Student: The target is bacterial heat shock protein 15.

Target sequence: MSTSEITDDNETRIDKWLWAARFFKTRSLAAAAVKGGKVRVNGDRAKPSRLVKILDQLYIKRGDFSFDISIIAIAEKRVSARQAKLLYTETDKSIRQREKLTETIRIERKAAAQYGGRPDKQGRRNLMKLQGKV

Starting nanobody: QVQLVESGGGLVQAGGSLRLSCAASGYTFGDDLIGWYRQAPGKERELVAGIKITRGKTYYADSVKGRFTISRDNAKNTVYLQMNSLKPEDTAVYYCAAHRSGGSNSTYWGQGTQVTVSS

This is the structural model for those sequences.
Amino acid sequence: MSTSEITDDNETRIDKWLWAARFFKTRSLAAAAVKGGKVRVNGDRAKPSRLVKILDQLYIKRGDFSFDISIIAIAEKRVSARQAKLLYTETDKSIRQREKLTETIRIERKAAAQYGGRPDKQGRRNLMKLQGKV
Amino acid sequence: QVQLVESGGGLVQAGGSLRLSCAASGYTFGDDLIGWYRQAPGKERELVAGIKITRGKTYYADSVKGRFTISRDNAKNTVYLQMNSLKPEDTAVYYCAAHRSGGSNSTYWGQGTQVTVSS
């Protein structure tokens, strides 16, 4: 008989997983994003209570940023930013698209600072959403 | 040096079968998820099957469930993908990947093997 103290095959709610993986700062924000159509599971809209598992494909929209990922591990609680990246794998296109937008925002902020301005409100919100602060 | 080497691809008629192999060297599969990805021309790579090596638990994308079976032979440090009831839409380059825990961007990839399913 093997020990049953460790279970490596759990399903969890998508809102909980998104919060645990730091895509959203709180579970309520994750649930609202799912209900609002910002998250698709295997191409379909989902309810916040939808159970997800390893190999489910998620499309996640946070502001103008998007993440196209596959789940490779389940977490039951919110983990560090470093550990969160171990829970999924992301497509190259998704990574490149986000990196390009981040660079665009940085360039706009640098230009605005040269003329005494500051980045617009949407640009600041997008950067915060990319960093998982909202 | 870590290497993953796929083999077993080829040309097959619709309804046929192929068995892919992924042999690792310089790396012993641990508590990792070993996955099979595929990439059709003009599309993103998709993860279609995975196995947690230590406990042998398997996972499948809906598009291949019931037709594909992933398995392991830990003595040979090898993972297999048995593909049955193949369809033309299964045509792709198939990649083996090892997702190790604990490292930034810690996925090892094989070179890929072409699977072509003709009508």
């Amino acid at each position: 008989m093997s020990t049953s103290e460790i279970t490596d095959d759990n399903e969890t709610r998508i809102d909980k997983w998104l919060w645990a993986a730091r895509f959203f700062k709180t579970r309520s924000l994750a649930a609202a994003a799912v209900k609002g159509g910002k998250v698709r599971v295997n191409g379909d809209r989902a309810k916040p209570s939808r159970l997800v598992k390893i190999l489910d494909q998620l499309y996640i929209k946070r502001g103008d940023f998007s993440f196209d990922i596959s789940i490779i591990a389940i977490a039951e609680k919110r983990v560090s930013a470093r550990q969160a990246k171990l829970l999924y794998t992301e497509t190259d296109k998704s990574i490149r698209q986000r990196e390009k937008l981040t660079e665009t925002i940085r360039i706009e902020r640098k230009a605005a600072a040269q003329y005494g301005g500051r980045p617009d409100k949407q640009g600041r919100r997008n950067l915060m959403k990319l960093q998982g602060k909202v | 040096q870590v290497q993953l080497v796929e083999s077993g691809g080829g040309l097959v008629q619709a309804g046929g079968s192929l068995r892919l192999s992924c042999a690792a060297s310089g790396y012993t599969f641990g508590d990792d998820l070993i996955g099979w990805y595929r990439q059709a021309p003009g599309k993103e790579r998709e993860l279609v099957a995975g196995i947690k090596i230590t406990r042998g638990k398997t996972y499948y994308a809906d598009s291949v469930k019931g037709r594909f079976t992933i398995s392991r032979d830990n003595a040979k440090n090898t993972v297999y993908l048995q593909m049955n009831s193949l369809k033309p839409e299964d045509t792709a380059v198939y990649y083996c990947a090892a997702h190790r825990s604990g490292g930034s961007n810690s996925t090892y990839w094989g070179q890929g093997t072409q699977v072509t399913v003709s009508s």

Tutor: All structures and binding effects here are computed, and would take experiments to confirm.

Student: What's the binding outcome of Arg55→Lys/Gly102→Asp in the nanobody?

Tutor: A predicted improvement, so this mutant becomes the baseline. In the CDR2 loop, Arg55 forms a salt bridge with target Asp8, which Lys55 only grazes. In CDR3, Asp102 loses glycine's faint contact with target Leu86. These contacts don't explain the gain.

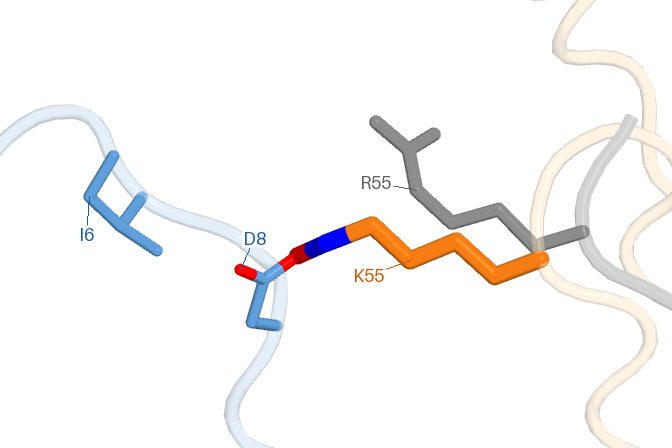
Arg55→Lys beside target Ile6 and Asp8, with the old side chain gray, the new one orange and target residues blue. In every panel, a dashed line is a polar contact in that particular model; the text goes by what most predictions agree on, which may be fewer bonds.

Student: Is Lys57→Tyr/His99→Tyr likely to harm binding?

Tutor: Yes, it's predicted to be very harmful. In the baseline, Lys57 in CDR2 rests against target Asn10, and His99 in CDR3 against target Ile72. The mutant has no reliable bound pose, so the cause is unclear.

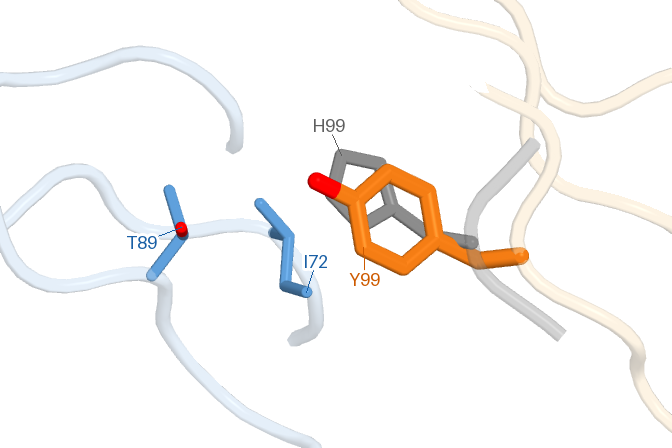
His99→Tyr overlaid on the baseline pose, near target Ile72 and Thr89.

Student: Is Lys52→Arg/Lys55→Arg likely to gain or lose affinity?

Tutor: It's expected to lose affinity. In CDR2, Arg52 trades lysine's packing on target Ile54 for a salt bridge to target Asp8 and a hydrogen bond to the target's Ile72 backbone. Binder Arg55 also pairs with that aspartate, and binder Tyr59 bonds to its backbone. The arginines may be competing for one charge.

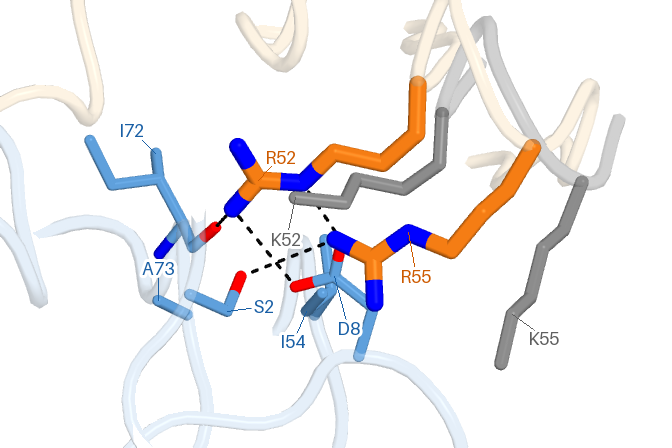
Lys52→Arg/Lys55→Arg near target Asp8, Ile54 and Ile72.

Student: Is complex formation favoured or disfavoured by Gly50→Ile/Tyr59→Trp?

Tutor: Strongly disfavoured, in the prediction. Gly50 just brushes target Leu55, whereas Ile50 presses on target Ile72. Tyr59 covers target Ile54 and Leu55, but Trp59 keeps only Ile54. The pose shifts and binder Leu33 loses target Ile54, suggesting that the extra CDR2 bulk fits this hydrophobic patch poorly.

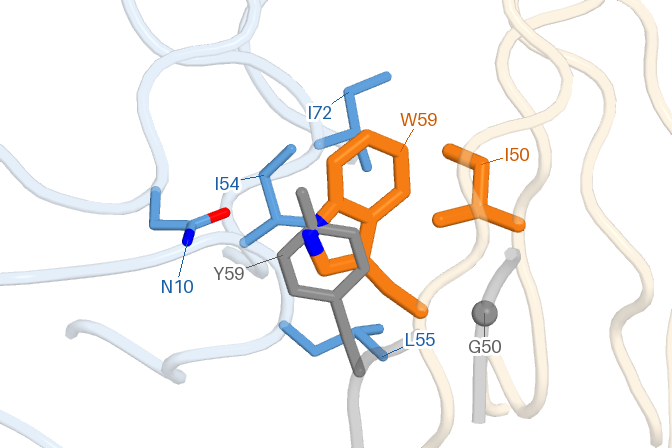
Gly50→Ile/Tyr59→Trp near target Ile54, Leu55 and Ile72.

Student: Is binding better after Lys55→Arg/Ser104→Gly, or not?

Tutor: Not better; it's predicted to be about the same, so the baseline stays. Arg55 loses lysine's faint contact with target Asp8, while Gly104 skims target Arg82 where serine had no steady partner. Both contacts are marginal.

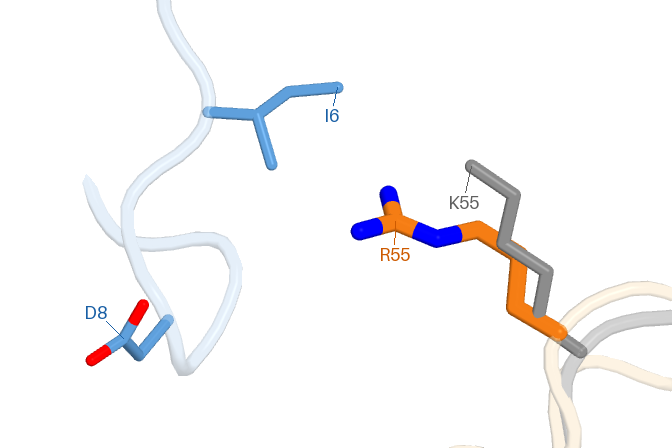
Lys55→Arg beside target Ile6 and Asp8.

Student: What's the outcome of Leu33→Val/Ser104→Trp?

Tutor: A large predicted reduction in binding, with no dependable pose. Leu33, in CDR1, lies against target Ile54 and Ile72, while Ser104 has no steady contact. Valine may be too short to span that patch, though the bulky tryptophan could also be responsible.

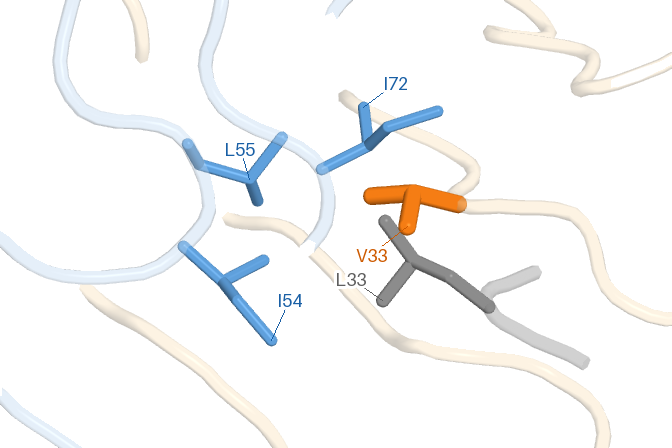
Leu33→Val beside target Ile54, Leu55 and Ile72.

Student: Is Lys55→Leu/Lys57→Glu likely to be harmful?

Tutor: Yes, modelled binding is far worse. Leu55 loses the light touch on target Asp8, and Glu57 scarcely reaches target Asn10, where lysine packed. A new backbone hydrogen bond from binder Gly103 to target Arg82 doesn't compensate. Removing two positive charges and adding a negative one probably suits the target's acidic Asp8 and Asp9 loop badly.

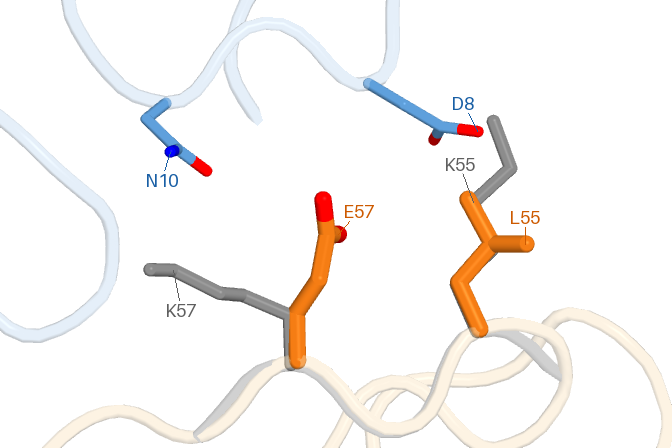
Lys55→Leu/Lys57→Glu near target Asp8 and Asn10.

Student: Does Leu33→Tyr/His99→Met gain or lose affinity?

Tutor: It's expected to lose a great deal. Tyr33 keeps leucine's partners, adds target Leu55 and hydrogen-bonds to the target's Ile72 backbone. Met99 extends histidine's contact with target Ile72 to Leu55, Ser70 and Thr89. But these contacts belong to a different pose, so they aren't simply additions to the old interface.

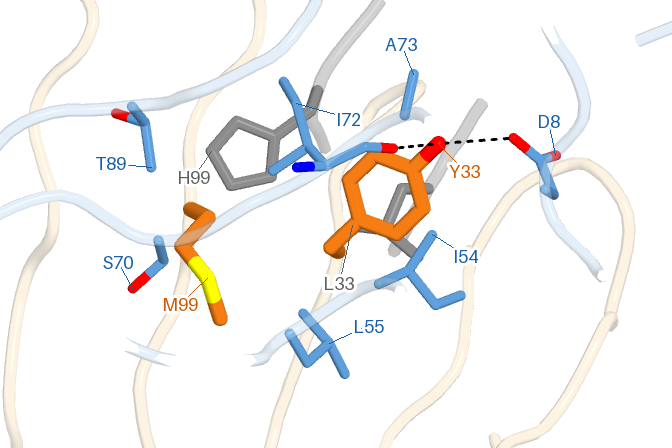
Leu33→Tyr/His99→Met among target Ile54, Leu55, Ser70, Ile72 and Thr89.

Student: Is complex formation favoured or disfavoured by Lys57→Leu/His99→Tyr?

Tutor: Heavily disfavoured, as computed. The residues resting on target Asn10 and Ile72 are replaced, and again no trustworthy pose emerges. Tyr99 is common to both such mutants, but so is losing Lys57, so neither can be singled out.

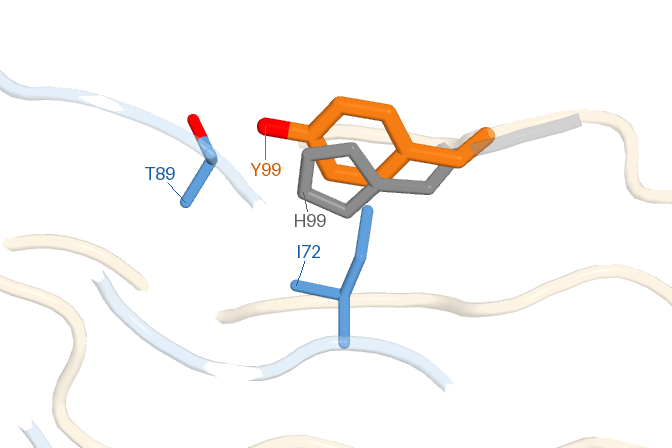
His99→Tyr placed on the baseline pose, beside target Ile72 and Thr89.

Student: Is binding better after Gly50→Val/Tyr59→Trp, or not?

Tutor: No, it's predicted to be far worse, and the pose is uncertain. Gly50 and Tyr59 both adjoin target Leu55 in the baseline. Valine is smaller than the earlier isoleucine, yet it, the tryptophan or both may still crowd that spot.

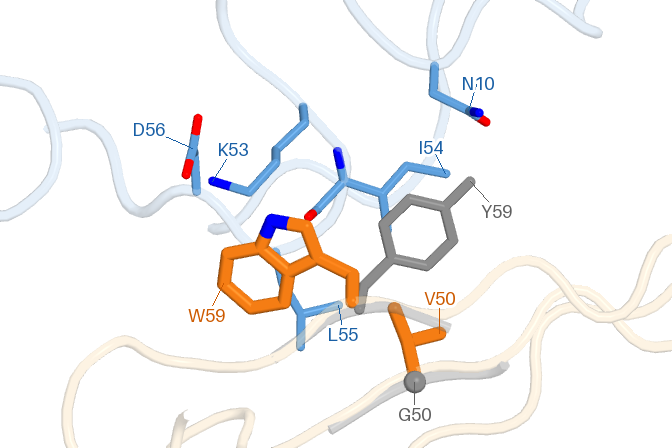
Gly50→Val/Tyr59→Trp overlaid on the baseline pose, near target Asn10, Ile54 and Leu55.

Student: What's the binding outcome of Lys52→Leu/Lys55→Asn?

Tutor: A large computed reduction, without a convincing pose. Lys52 leans on target Ile54 and Lys55 grazes target Asp8 in the baseline. Both replacements are neutral, which may weaken attraction to the target's acidic loop.

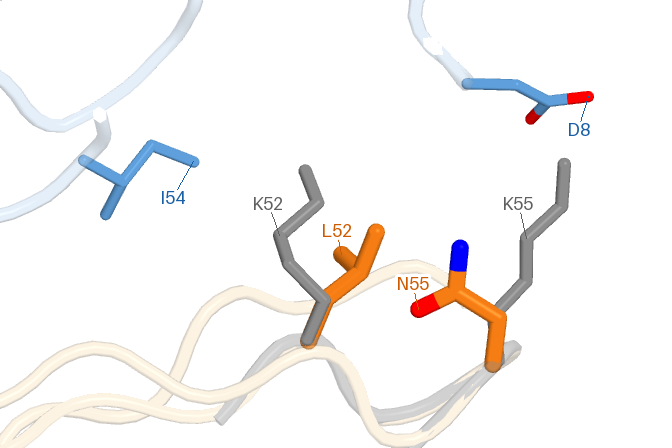
Lys52→Leu/Lys55→Asn overlaid on the baseline pose, near target Asp8 and Ile54.

Student: Is Lys55→His/Tyr59→Leu likely to harm binding?

Tutor: Yes, severely, by prediction, and the mutant can't be placed reliably. Lys55 hardly meets target Asp8, whereas Tyr59 lies across target Ile54 and Leu55. Losing that ring's fit is a plausible cause, though it isn't isolated here.

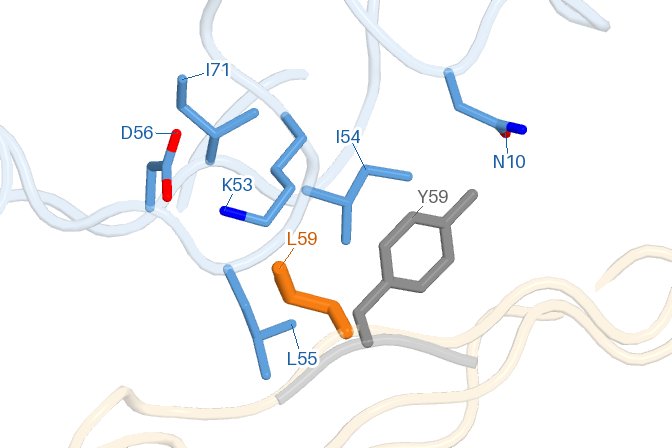
Tyr59→Leu overlaid on the baseline pose, near target Asn10, Ile54 and Leu55.

Student: Is Lys57→Phe/His99→Thr likely to gain or lose affinity?

Tutor: It's predicted to lose heavily. No firm pose shows what replaces the contacts with target Asn10 and Ile72. Since threonine is small, excess bulk at binder position 99 can't explain every loss at this pair.

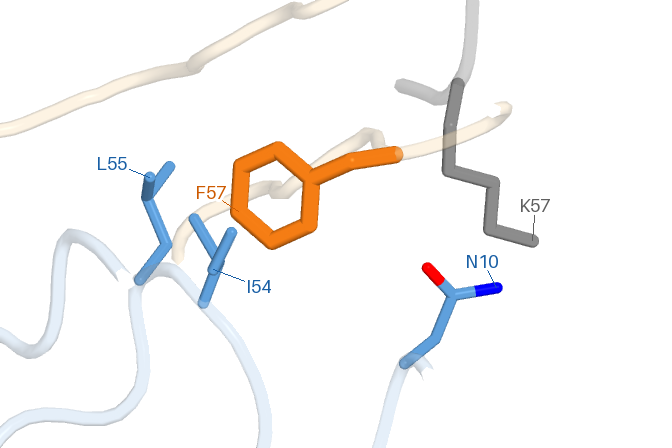
Lys57→Phe near target Asn10, Ile54 and Leu55.

Student: Is complex formation favoured or disfavoured by Gly30→Ser/Gly103→Glu?

Tutor: Neither; predicted binding holds about level, and the baseline stays. Position 30, in CDR1, has no steady contact either way. Position 103, in CDR3, merely swaps a glancing contact with target Leu86 for one with target Arg82.

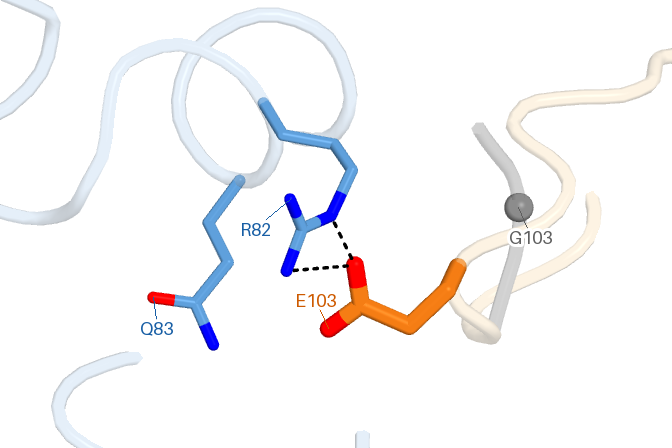
Gly103→Glu near target Arg82 and Gln83, with the baseline overlaid on the mutant's pose.

Student: Is binding better after Lys52→Arg/Asn105→Leu, or not?

Tutor: Better, yes, as predicted binding goes, and this becomes the baseline. Arg52 exchanges packing on target Ile54 for a salt bridge to target Asp9 and a hydrogen bond to the target's Ile72 backbone. In CDR3, where Asn105 had no steady partner, Leu105 nestles against Arg82, Lys85 and Leu86 on a target helix, whose side chains all offer hydrocarbon surface. Binder Gly103 gains a backbone hydrogen bond to target Arg82. Arg52 fared worse alongside Arg55, so the gain may reflect Leu105, arginine's new setting, or both.

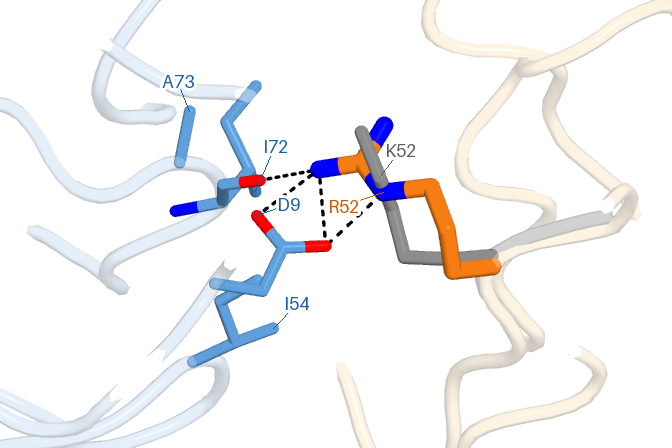
Lys52→Arg near target Asp9, Ile54, Ile72 and Ala73.

Student: What's the binding outcome of Arg52→Ile/Leu105→Trp?

Tutor: A large predicted reduction. Ile52 touches target Ile54, but its side chain can make neither of arginine's polar bonds. Trp105 sits on target Leu86 and Leu87, leaving Arg82 and Lys85. The pose shifts and binder Gly103 loses its hydrogen bond. Lost charge and added bulk could each contribute.

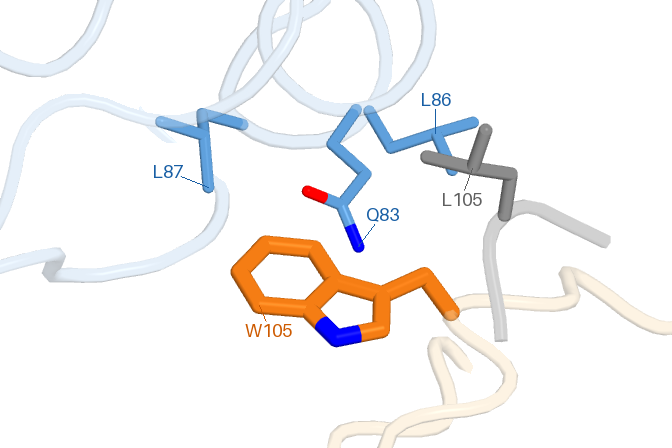
Leu105→Trp near target Gln83, Leu86 and Leu87, with the baseline overlaid on the mutant's pose.

Student: Which design is best overall?

Tutor: The one carrying Lys52→Arg/Arg55→Lys/Gly102→Asp/Asn105→Leu. Its interface is confidently modelled, and it's predicted to bind far better than the start.

Final sequence: QVQLVESGGGLVQAGGSLRLSCAASGYTFGDDLIGWYRQAPGKERELVAGIRITKGKTYYADSVKGRFTISRDNAKNTVYLQMNSLKPEDTAVYYCAAHRSDGSLSTYWGQGTQVTVSS

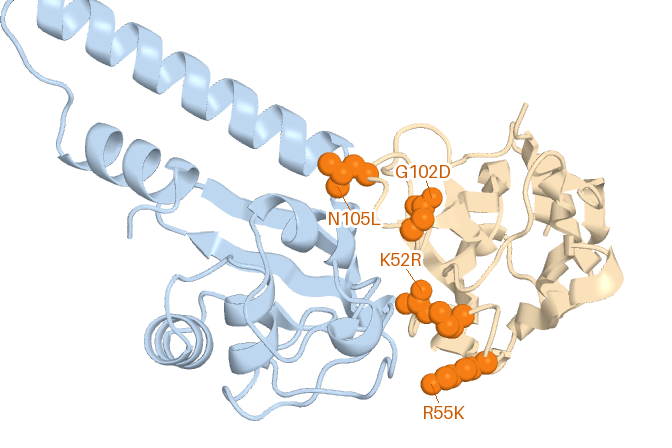
The final complex, with the target pale blue, the binder pale orange and side chains differing from the start as orange spheres.

Student: What does this target want from a binder?

Tutor: The predictions favour close packing on target Ile54, Leu55 and Ile72, supplied by binder Leu33, Leu47, Tyr59 and His99, with tiny Gly50 alongside. They favour positive side chains, Arg52 and Lys57, facing target Asp9 and Asn10, and a medium hydrophobic one, Leu105, against the target helix. In the binder's framework, Tyr37 meets target Thr89, Glu44 hydrogen-bonds to the backbone of target Asp92 and Lys93, and Arg45 forms a salt bridge with that aspartate.

Binder positions 30 and 103 look tolerant. The predictions argue against resizing the residues on the hydrophobic patch, stripping positive charge from CDR2, or putting arginine at both 52 and 55. Because the changes all come in pairs, these single-position preferences remain inferences.